# Side-chain replacements in an antibody Fv against a HicB family antitoxin

An aspartate on one helix of the target stood out in the starting complex, ringed by hydroxyl groups from the antibody's heavy chain. The target was the HicB family antitoxin of a type II toxin-antitoxin system from Parasutterella. All structures were predicted, and effects on binding were judged from their computed interfaces rather than measured.

Target sequence: MEAAEMDMHSLLLDCVADYVDEGKIFPTTVKRPKKNEVSVELTASETVKVLFLNSMIETRTKPIQIARRLGVAKQEVTRILNPRQKTKIDTLERAIEATGKKLIYSVV

Starting Fv: VH: QVQLVQSGAEVKKPGASVKVSCKASGYTFTQGYMHWVRQAPGQGLEWMGRISPASGYTKYAPRLQDRVTMTRDTSTSTVYMELSSLRSEDTAVYYCAREEDFTIAYWGQGTTVTVSS VL: DVVMTQSPLSLPVTLGQPASISCKSSQSVLTIFGLTLLNWFQQRPGQSPRRLIYEVSDRASGVPDRFSGSGSGTDFTLKISRVEAEDVGVYYCMQKKGARSTFGQGTRLEIK

In silico complex, binder last:
Amino acid sequence: MEAAEMDMHSLLLDCVADYVDEGKIFPTTVKRPKKNEVSVELTASETVKVLFLNSMIETRTKPIQIARRLGVAKQEVTRILNPRQKTKIDTLERAIEATGKKLIYSVV
Amino acid sequence: QVQLVQSGAEVKKPGASVKVSCKASGYTFTQGYMHWVRQAPGQGLEWMGRISPASGYTKYAPRLQDRVTMTRDTSTSTVYMELSSLRSEDTAVYYCAREEDFTIAYWGQGTTVTVSS
Amino acid sequence: DVVMTQSPLSLPVTLGQPASISCKSSQSVLTIFGLTLLNWFQQRPGQSPRRLIYEVSDRASGVPDRFSGSGSGTDFTLKISRVEAEDVGVYYCMQKKGARSTFGQGTRLEIK
Repeated sequence: MEAAEMDMHSLLLDCVADYVDEGKIFPTTVKRPKKNEVSVELTASETVKVLFLNSMIETRTKPIQIARRLGVAKQEVTRILNPRQKTKIDTLERAIEATGKKLIYSVV
Repeated sequence: QVQLVQSGAEVKKPGASVKVSCKASGYTFTQGYMHWVRQAPGQGLEWMGRISPASGYTKYAPRLQDRVTMTRDTSTSTVYMELSSLRSEDTAVYYCAREEDFTIAYWGQGTTVTVSS
Repeated sequence: DVVMTQSPLSLPVTLGQPASISCKSSQSVLTIFGLTLLNWFQQRPGQSPRRLIYEVSDRASGVPDRFSGSGSGTDFTLKISRVEAEDVGVYYCMQKKGARSTFGQGTRLEIK
């Protein structure tokens, strides 16, 4: 059961990577699953990373600009760009702000 | 230390199949893609495909996609490459290779597969 | 698929002299974010390949600083500032654009 759940979650991350490779915005709005579908969710840090990747596409921000604004090496930004690399939410928030956007939180 | 240990040499006849294993250690097995690359005698490297060890999702080289199957077993940290309908031109050393930071960083020792009648 | 073409295919070099290997792609290997996932590998006689350079110009751990990579767009170069005996082997470039990768044909470096 846990192994099957891991496979589906990891497949979702591979799908994010495919979208990024194609320069496409990954949809972050979760739809109610249709009959015969299973809902798979990103973790909080993964969701924020998708928001970061989308904001880079939308703002046409380059990795070197993120590195300069965060004060980190270019290789660190390359790691942050990897959907399957874990990155702390605080780092991702700073990265989103470096694109000129602001991360807003809500609880419903 | 990252280690990729492959199964031993194989001799096969044309039309048969071969399944090569690659056991990974020294890192989180589900992190990053595993690639398969082959090298015919005296020839260069040919990318065959890659598998996500976490999900099992694969991408194959178009030349090989009808004959190659990559799988993994997360309980043993092992990836497999199976090539069917073998031909003499499939004689090669087969490598598994681990991706790190969008690049192949670590290579297995290679597995020699010889296809002869 | 992206075709990677290396030149020369055979490179005899005198010890201590520089060497230069060209790699050209059939199309740009620039990703959407401006990353260029162009890599160089060294294969010494009888050994598995090893990573030398990734992302055009970044040296892998343990690679001497006499190795350098450069280039952009479709044209890339690996340079060895002073060739040593241990540098004998075959050098491959590899591109990763999207989910699929391709290698160049290889350049065999020899000491003459």

Numbering is sequential along each chain. Antibody residues are marked heavy or light, and unmarked residues belong to the target. Each step was compared with the running best, initially the starting Fv.

## Step 1: heavy Y33→A

Replacing heavy Y33 in CDR-H1 with alanine made predicted binding far weaker. The tyrosine had hydrogen-bonded to D14, and the variant could not be placed reliably on the target. Alanine removed both ring and hydroxyl, so this step did not separate their roles.

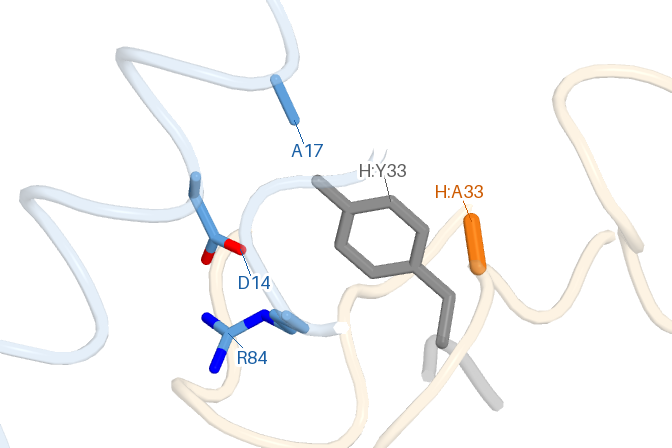
Heavy Y33→A near D14, A17 and R84, with the old side chain gray, the new one orange and target residues blue. Here and below, any dashes link polar atoms that lie close in one sampled model; the text goes by what most predictions agree on, which may be fewer bonds.

## Step 2: light G98→K

Light G98→K in CDR-L3 left predicted affinity about the same. Glycine had grazed D21, and lysine found no lasting partner despite that nearby acid. A salt bridge appeared between heavy R50 and D18, without net benefit.

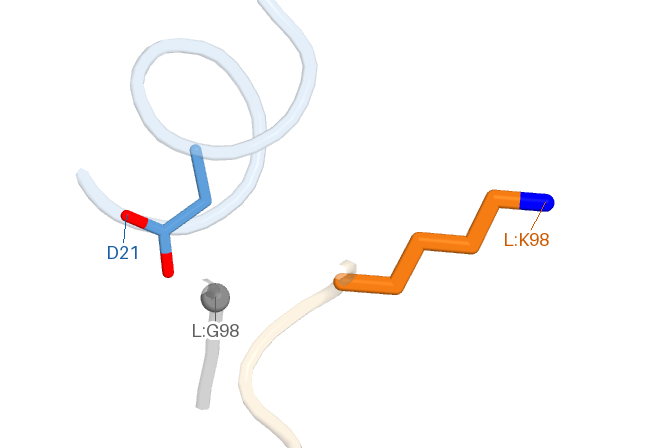
Light G98→K with target D21.

## Step 3: heavy S52→A/S55→W

The CDR-H2 pair heavy S52→A/S55→W was far inferior by the score. Both serines had hydrogen-bonded to D14, and heavy S55 had also rested against S10 and L11. No dependable complex emerged. Lost hydroxyls or tryptophan's bulk could have been responsible, but neither replacement was isolated.

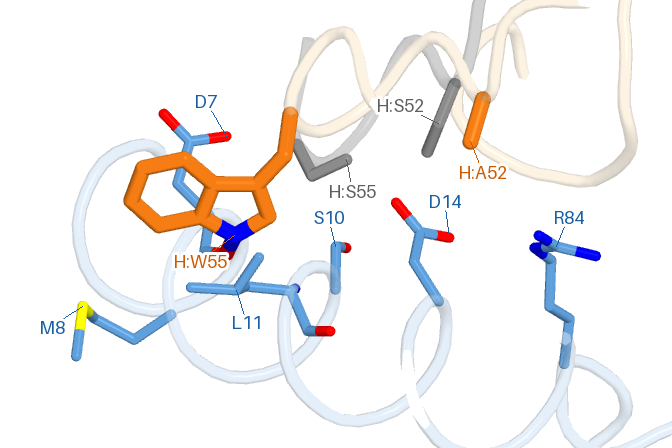
Heavy S52→A/S55→W with target D7, S10, L11, D14 and R84.

## Step 4: light G98→A

With light G98→A, predicted binding was essentially unchanged. A marginal contact with D21 gave way to one with E22. Heavy R50 gained a salt bridge to D18, while heavy D101 lost its bridge to R79 and heavy F102 left N82.

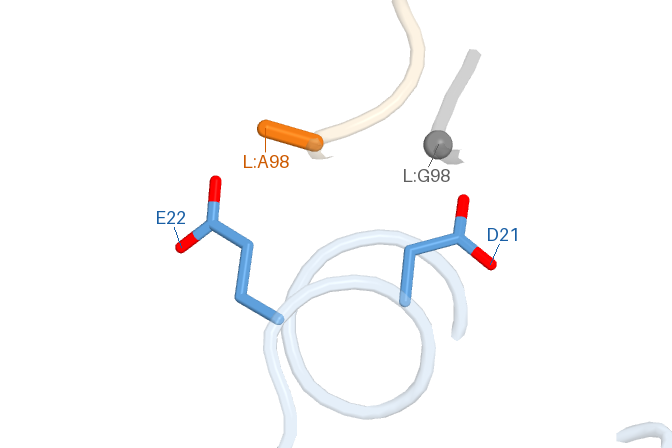
Light G98→A beside target D21 and E22.

## Step 5: light D58→L

Light D58→L in CDR-L2 was level with the running best by the score. Aspartate had hydrogen-bonded to Q75, which leucine only brushed, suggesting that this bond contributed little.

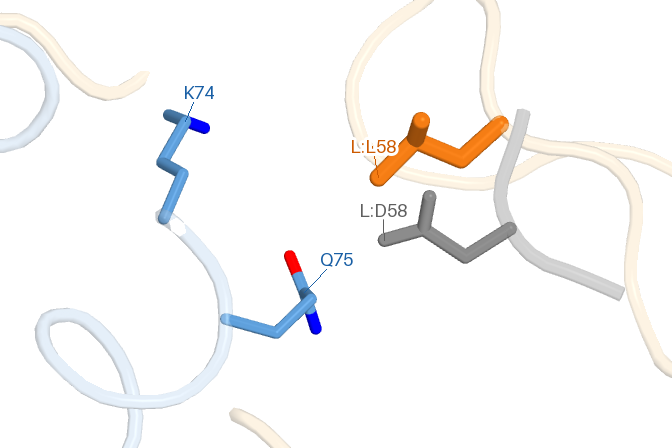
Light D58→L with target K74 and Q75.

## Step 6: light E55→N

After light E55→N in CDR-L2, predicted affinity held roughly steady. Glutamate had formed a salt bridge with K74 and a hydrogen bond to T78, and asparagine kept neither. Contacts from heavy Y33 to D14, heavy D101 to R79 and heavy F102 to N82 also disappeared, while heavy R50 paired with D18. The contacts did not explain why these losses cost so little.

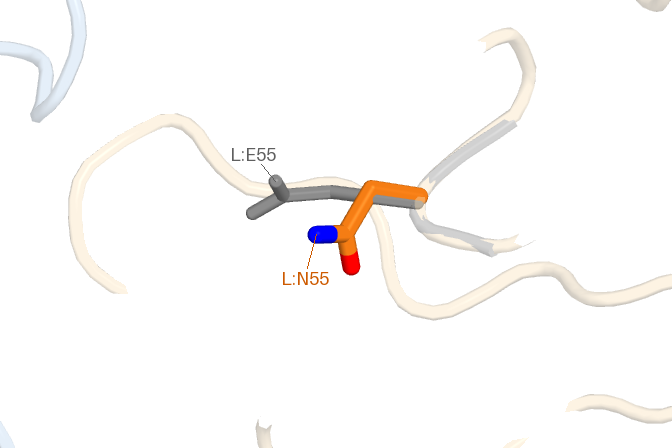
Light E55→N, with the old binder laid onto the new pose and no target residue close enough to draw.

## Step 7: heavy S52→V

Heavy S52→V gave a far poorer predicted binder. Serine's hydrogen bond to D14 was unavailable to valine, and the binding geometry became uncertain. A branched, nonpolar side chain probably fitted badly in the charged surroundings of D14 and R84.

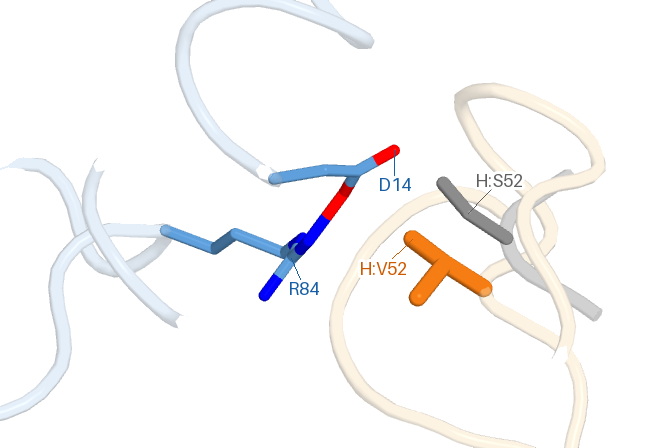
Heavy S52→V near target D14 and R84.

## Step 8: light D58→E

Light D58→E made little difference to predicted binding. The longer acid lost the hydrogen bond to Q75 and made no persistent contact, again suggesting that the bond was dispensable.

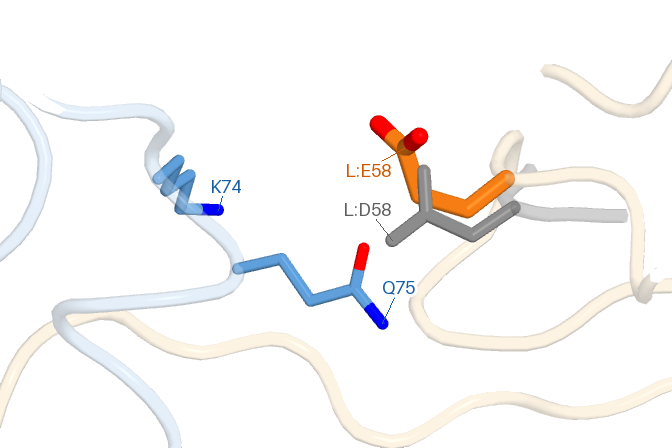
Light D58→E with target K74 and Q75.

## Step 9: heavy A54→D

Heavy A54→D in CDR-H2 produced a comparable predicted binder. Alanine had skimmed D7 and S10, whereas aspartate packed against S10, hydrogen-bonded to it and formed a salt bridge with R84. Repulsion from nearby D7 may have offset these gains.

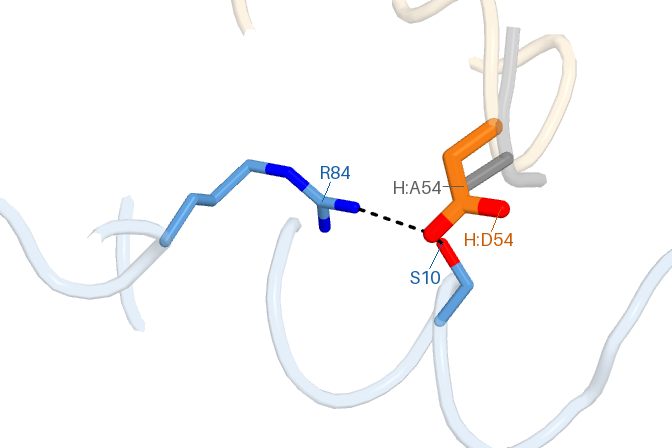
Heavy A54→D with target S10 and R84.

## Step 10: heavy S55→F/light A99→L

With heavy S55→F/light A99→L, predicted affinity fell sharply. Heavy S55 had bonded to D14 while lying against S10 and L11, whereas light A99 in CDR-L3 had scarcely reached D21. The variant had no trustworthy placement. An aromatic ring at heavy 55 may have crowded the helix, here and in step 3, although it was never tested alone.

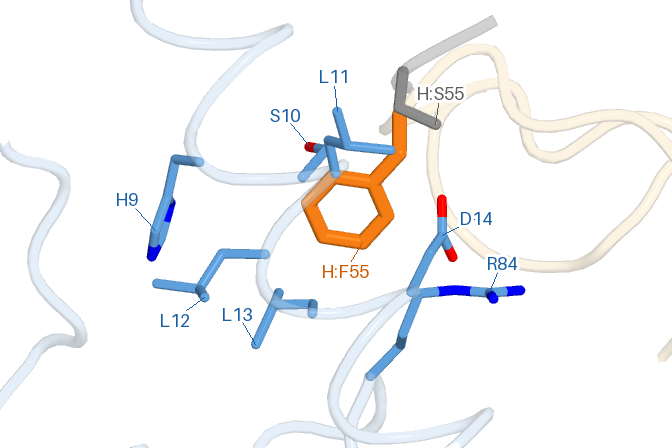
Heavy S55→F, with the variant laid onto the earlier design's pose, near target S10, L11, D14 and R84.

## Step 11: heavy Q31→K

Heavy Q31→K in CDR-H1 was about equal by the score. Glutamine had made glancing contact with R84 and Q85. Lysine also reached K86, but apparently remained too peripheral for these like charges to matter.

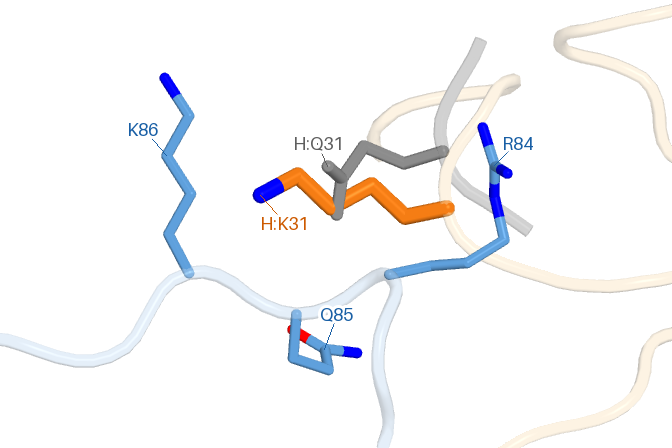
Heavy Q31→K near target R84, Q85 and K86.

## Step 12: heavy F102→Y/light I32→T

Combining heavy F102→Y/light I32→T left predicted binding much as before. In CDR-H3, tyrosine retained the packing against T78 and N82 but traded that against L81 for a hydrogen bond to its backbone. In CDR-L1, threonine stayed against G23, reached I57 and hydrogen-bonded to the backbone of V20, D21 and G23. Light E55 also packed against K74. The new bonds may only have repaid the cost of removing water from the hydroxyls.

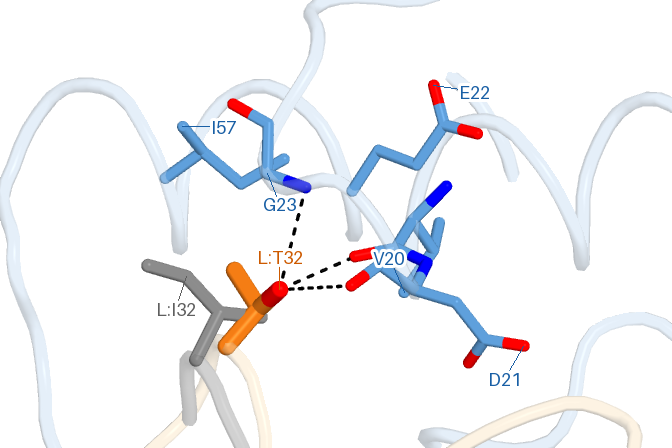
Light I32→T with target V20, D21, E22, G23 and I57.

## Step 13: heavy Y33→F

Heavy Y33→F hardly moved predicted affinity, and the starting Fv remained the running best. Phenylalanine gave up the D14 hydrogen bond and lay against A17. Among other shifts, heavy R50 paired with D18, heavy D101 left R79, and heavy F102 and light I32 moved onto V20. Set beside the alanine variant, this suggested that the ring mattered more than the hydroxyl.

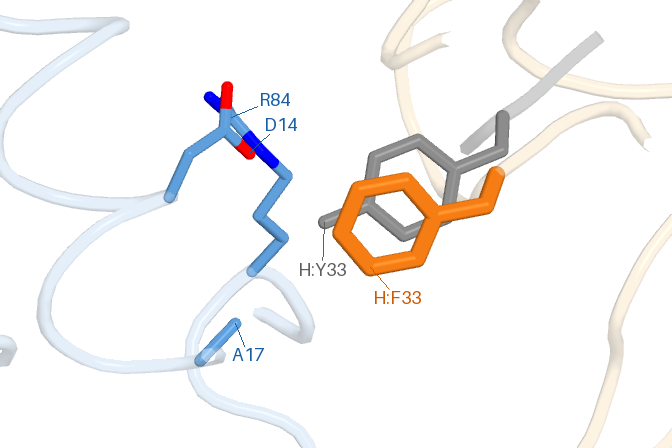
Heavy Y33→F with target D14, A17 and R84.

## Step 14: heavy S52→D

Heavy S52→D made predicted binding stronger and became the running best. In place of serine's bond to D14, aspartate formed a salt bridge with R84 and a hydrogen bond to S10. It also packed against D14 despite their shared charge, a repulsion that the arginine plausibly offset. Heavy A54 gained packing and a backbone hydrogen bond with D7, while light F33 left P63.

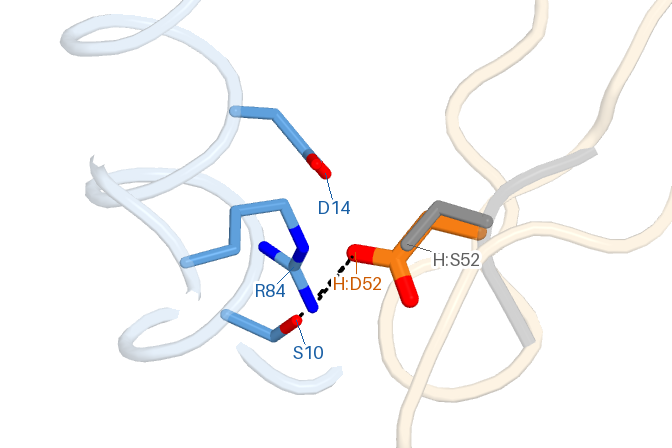
Heavy S52→D with target S10, D14 and R84.

## Step 15: heavy Y57→W

Heavy Y57→W in CDR-H2 was far inferior by the score and was not retained. Tyrosine had lain along L11, D14 and D18, hydrogen-bonding to D18. Tryptophan yielded no credible bound arrangement, perhaps because its wider ring, lacking the hydroxyl, could not match that fit.

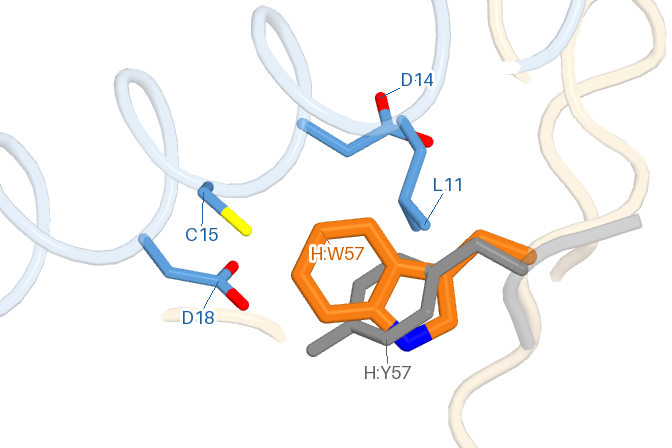
Heavy Y57→W with target L11, D14, C15 and D18.

## Step 16: heavy A105→D/light I32→H

With heavy A105→D/light I32→H, predicted affinity rose, and both replacements were carried forward. Heavy 105 in CDR-H3 had no consistent target contact before or after. Light 32 shifted from V20 and G23 to E22 and G23, where polar histidine may have suited the acidic surface.

Heavy E100 gained a hydrogen bond to Q85, and heavy D101 bonded to N82 and Q85, possibly reflecting an adjustment of CDR-H3. Light F33 lost L53 and M56, and heavy A54 lost its packing against D7. Neither replacement could be credited alone.

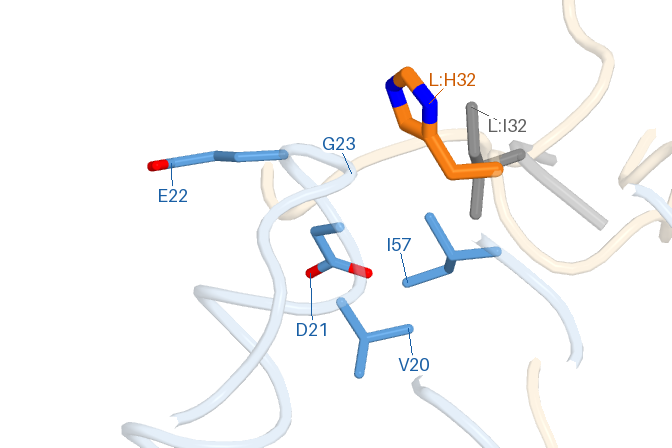
Light I32→H with target V20, D21, E22, G23 and I57.

## Step 17: light F33→L

Light F33→L in CDR-L1 gave a better predicted binder and was retained. Phenylalanine had by then packed against only V20 and L81. Leucine kept both and regained L53, suggesting that a smaller, branched side chain fitted this hydrophobic patch better. The hydrogen bond from heavy E100 to Q85 was lost.

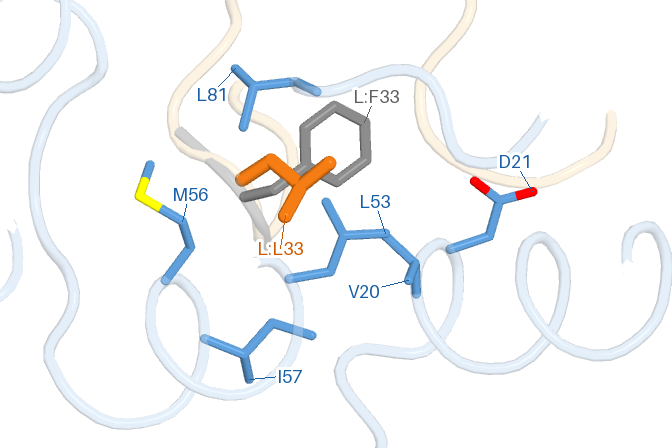
Light F33→L with target V20, L53, M56, I57 and L81.

## Heavy S52→D/A105→D with light I32→H/F33→L

The best design overall carried these four replacements. Its predicted binding was far stronger than that of the starting Fv, and its interface was modelled with confidence.

Final Fv: VH: QVQLVQSGAEVKKPGASVKVSCKASGYTFTQGYMHWVRQAPGQGLEWMGRIDPASGYTKYAPRLQDRVTMTRDTSTSTVYMELSSLRSEDTAVYYCAREEDFTIDYWGQGTTVTVSS VL: DVVMTQSPLSLPVTLGQPASISCKSSQSVLTHLGLTLLNWFQQRPGQSPRRLIYEVSDRASGVPDRFSGSGSGTDFTLKISRVEAEDVGVYYCMQKKGARSTFGQGTRLEIK

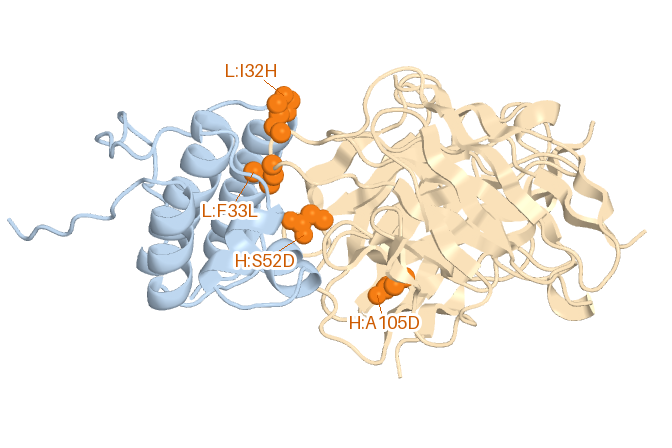
The whole final complex, with the target pale blue, the binder pale orange and side chains that differ from the start as orange spheres.

## What the predictions favored

Along the D14 helix, the predictions favored an aromatic ring at heavy 33, aspartate at heavy 52 to pair with R84, and tyrosine at heavy 57. A small serine probably suited heavy 55, although that evidence came from paired replacements. Heavy K59 and heavy R72, both unvaried, added salt bridges to D18 and D7.

On the patch formed by V20, L53 and L81, leucine was favored over phenylalanine at light 33, with light L35 and heavy F102 also covering L81. Heavy D101 engaged R79, N82 and Q85. Histidine at light 32 and aspartate at heavy 105 were supported only as a pair.

Single replacements at heavy 31 and 54 and light 55, 58 and 98 changed little. The predictions argued against removing the ring at heavy 33, placing valine at heavy 52 or tryptophan at heavy 57 and, less certainly, putting a bulky aromatic at heavy 55.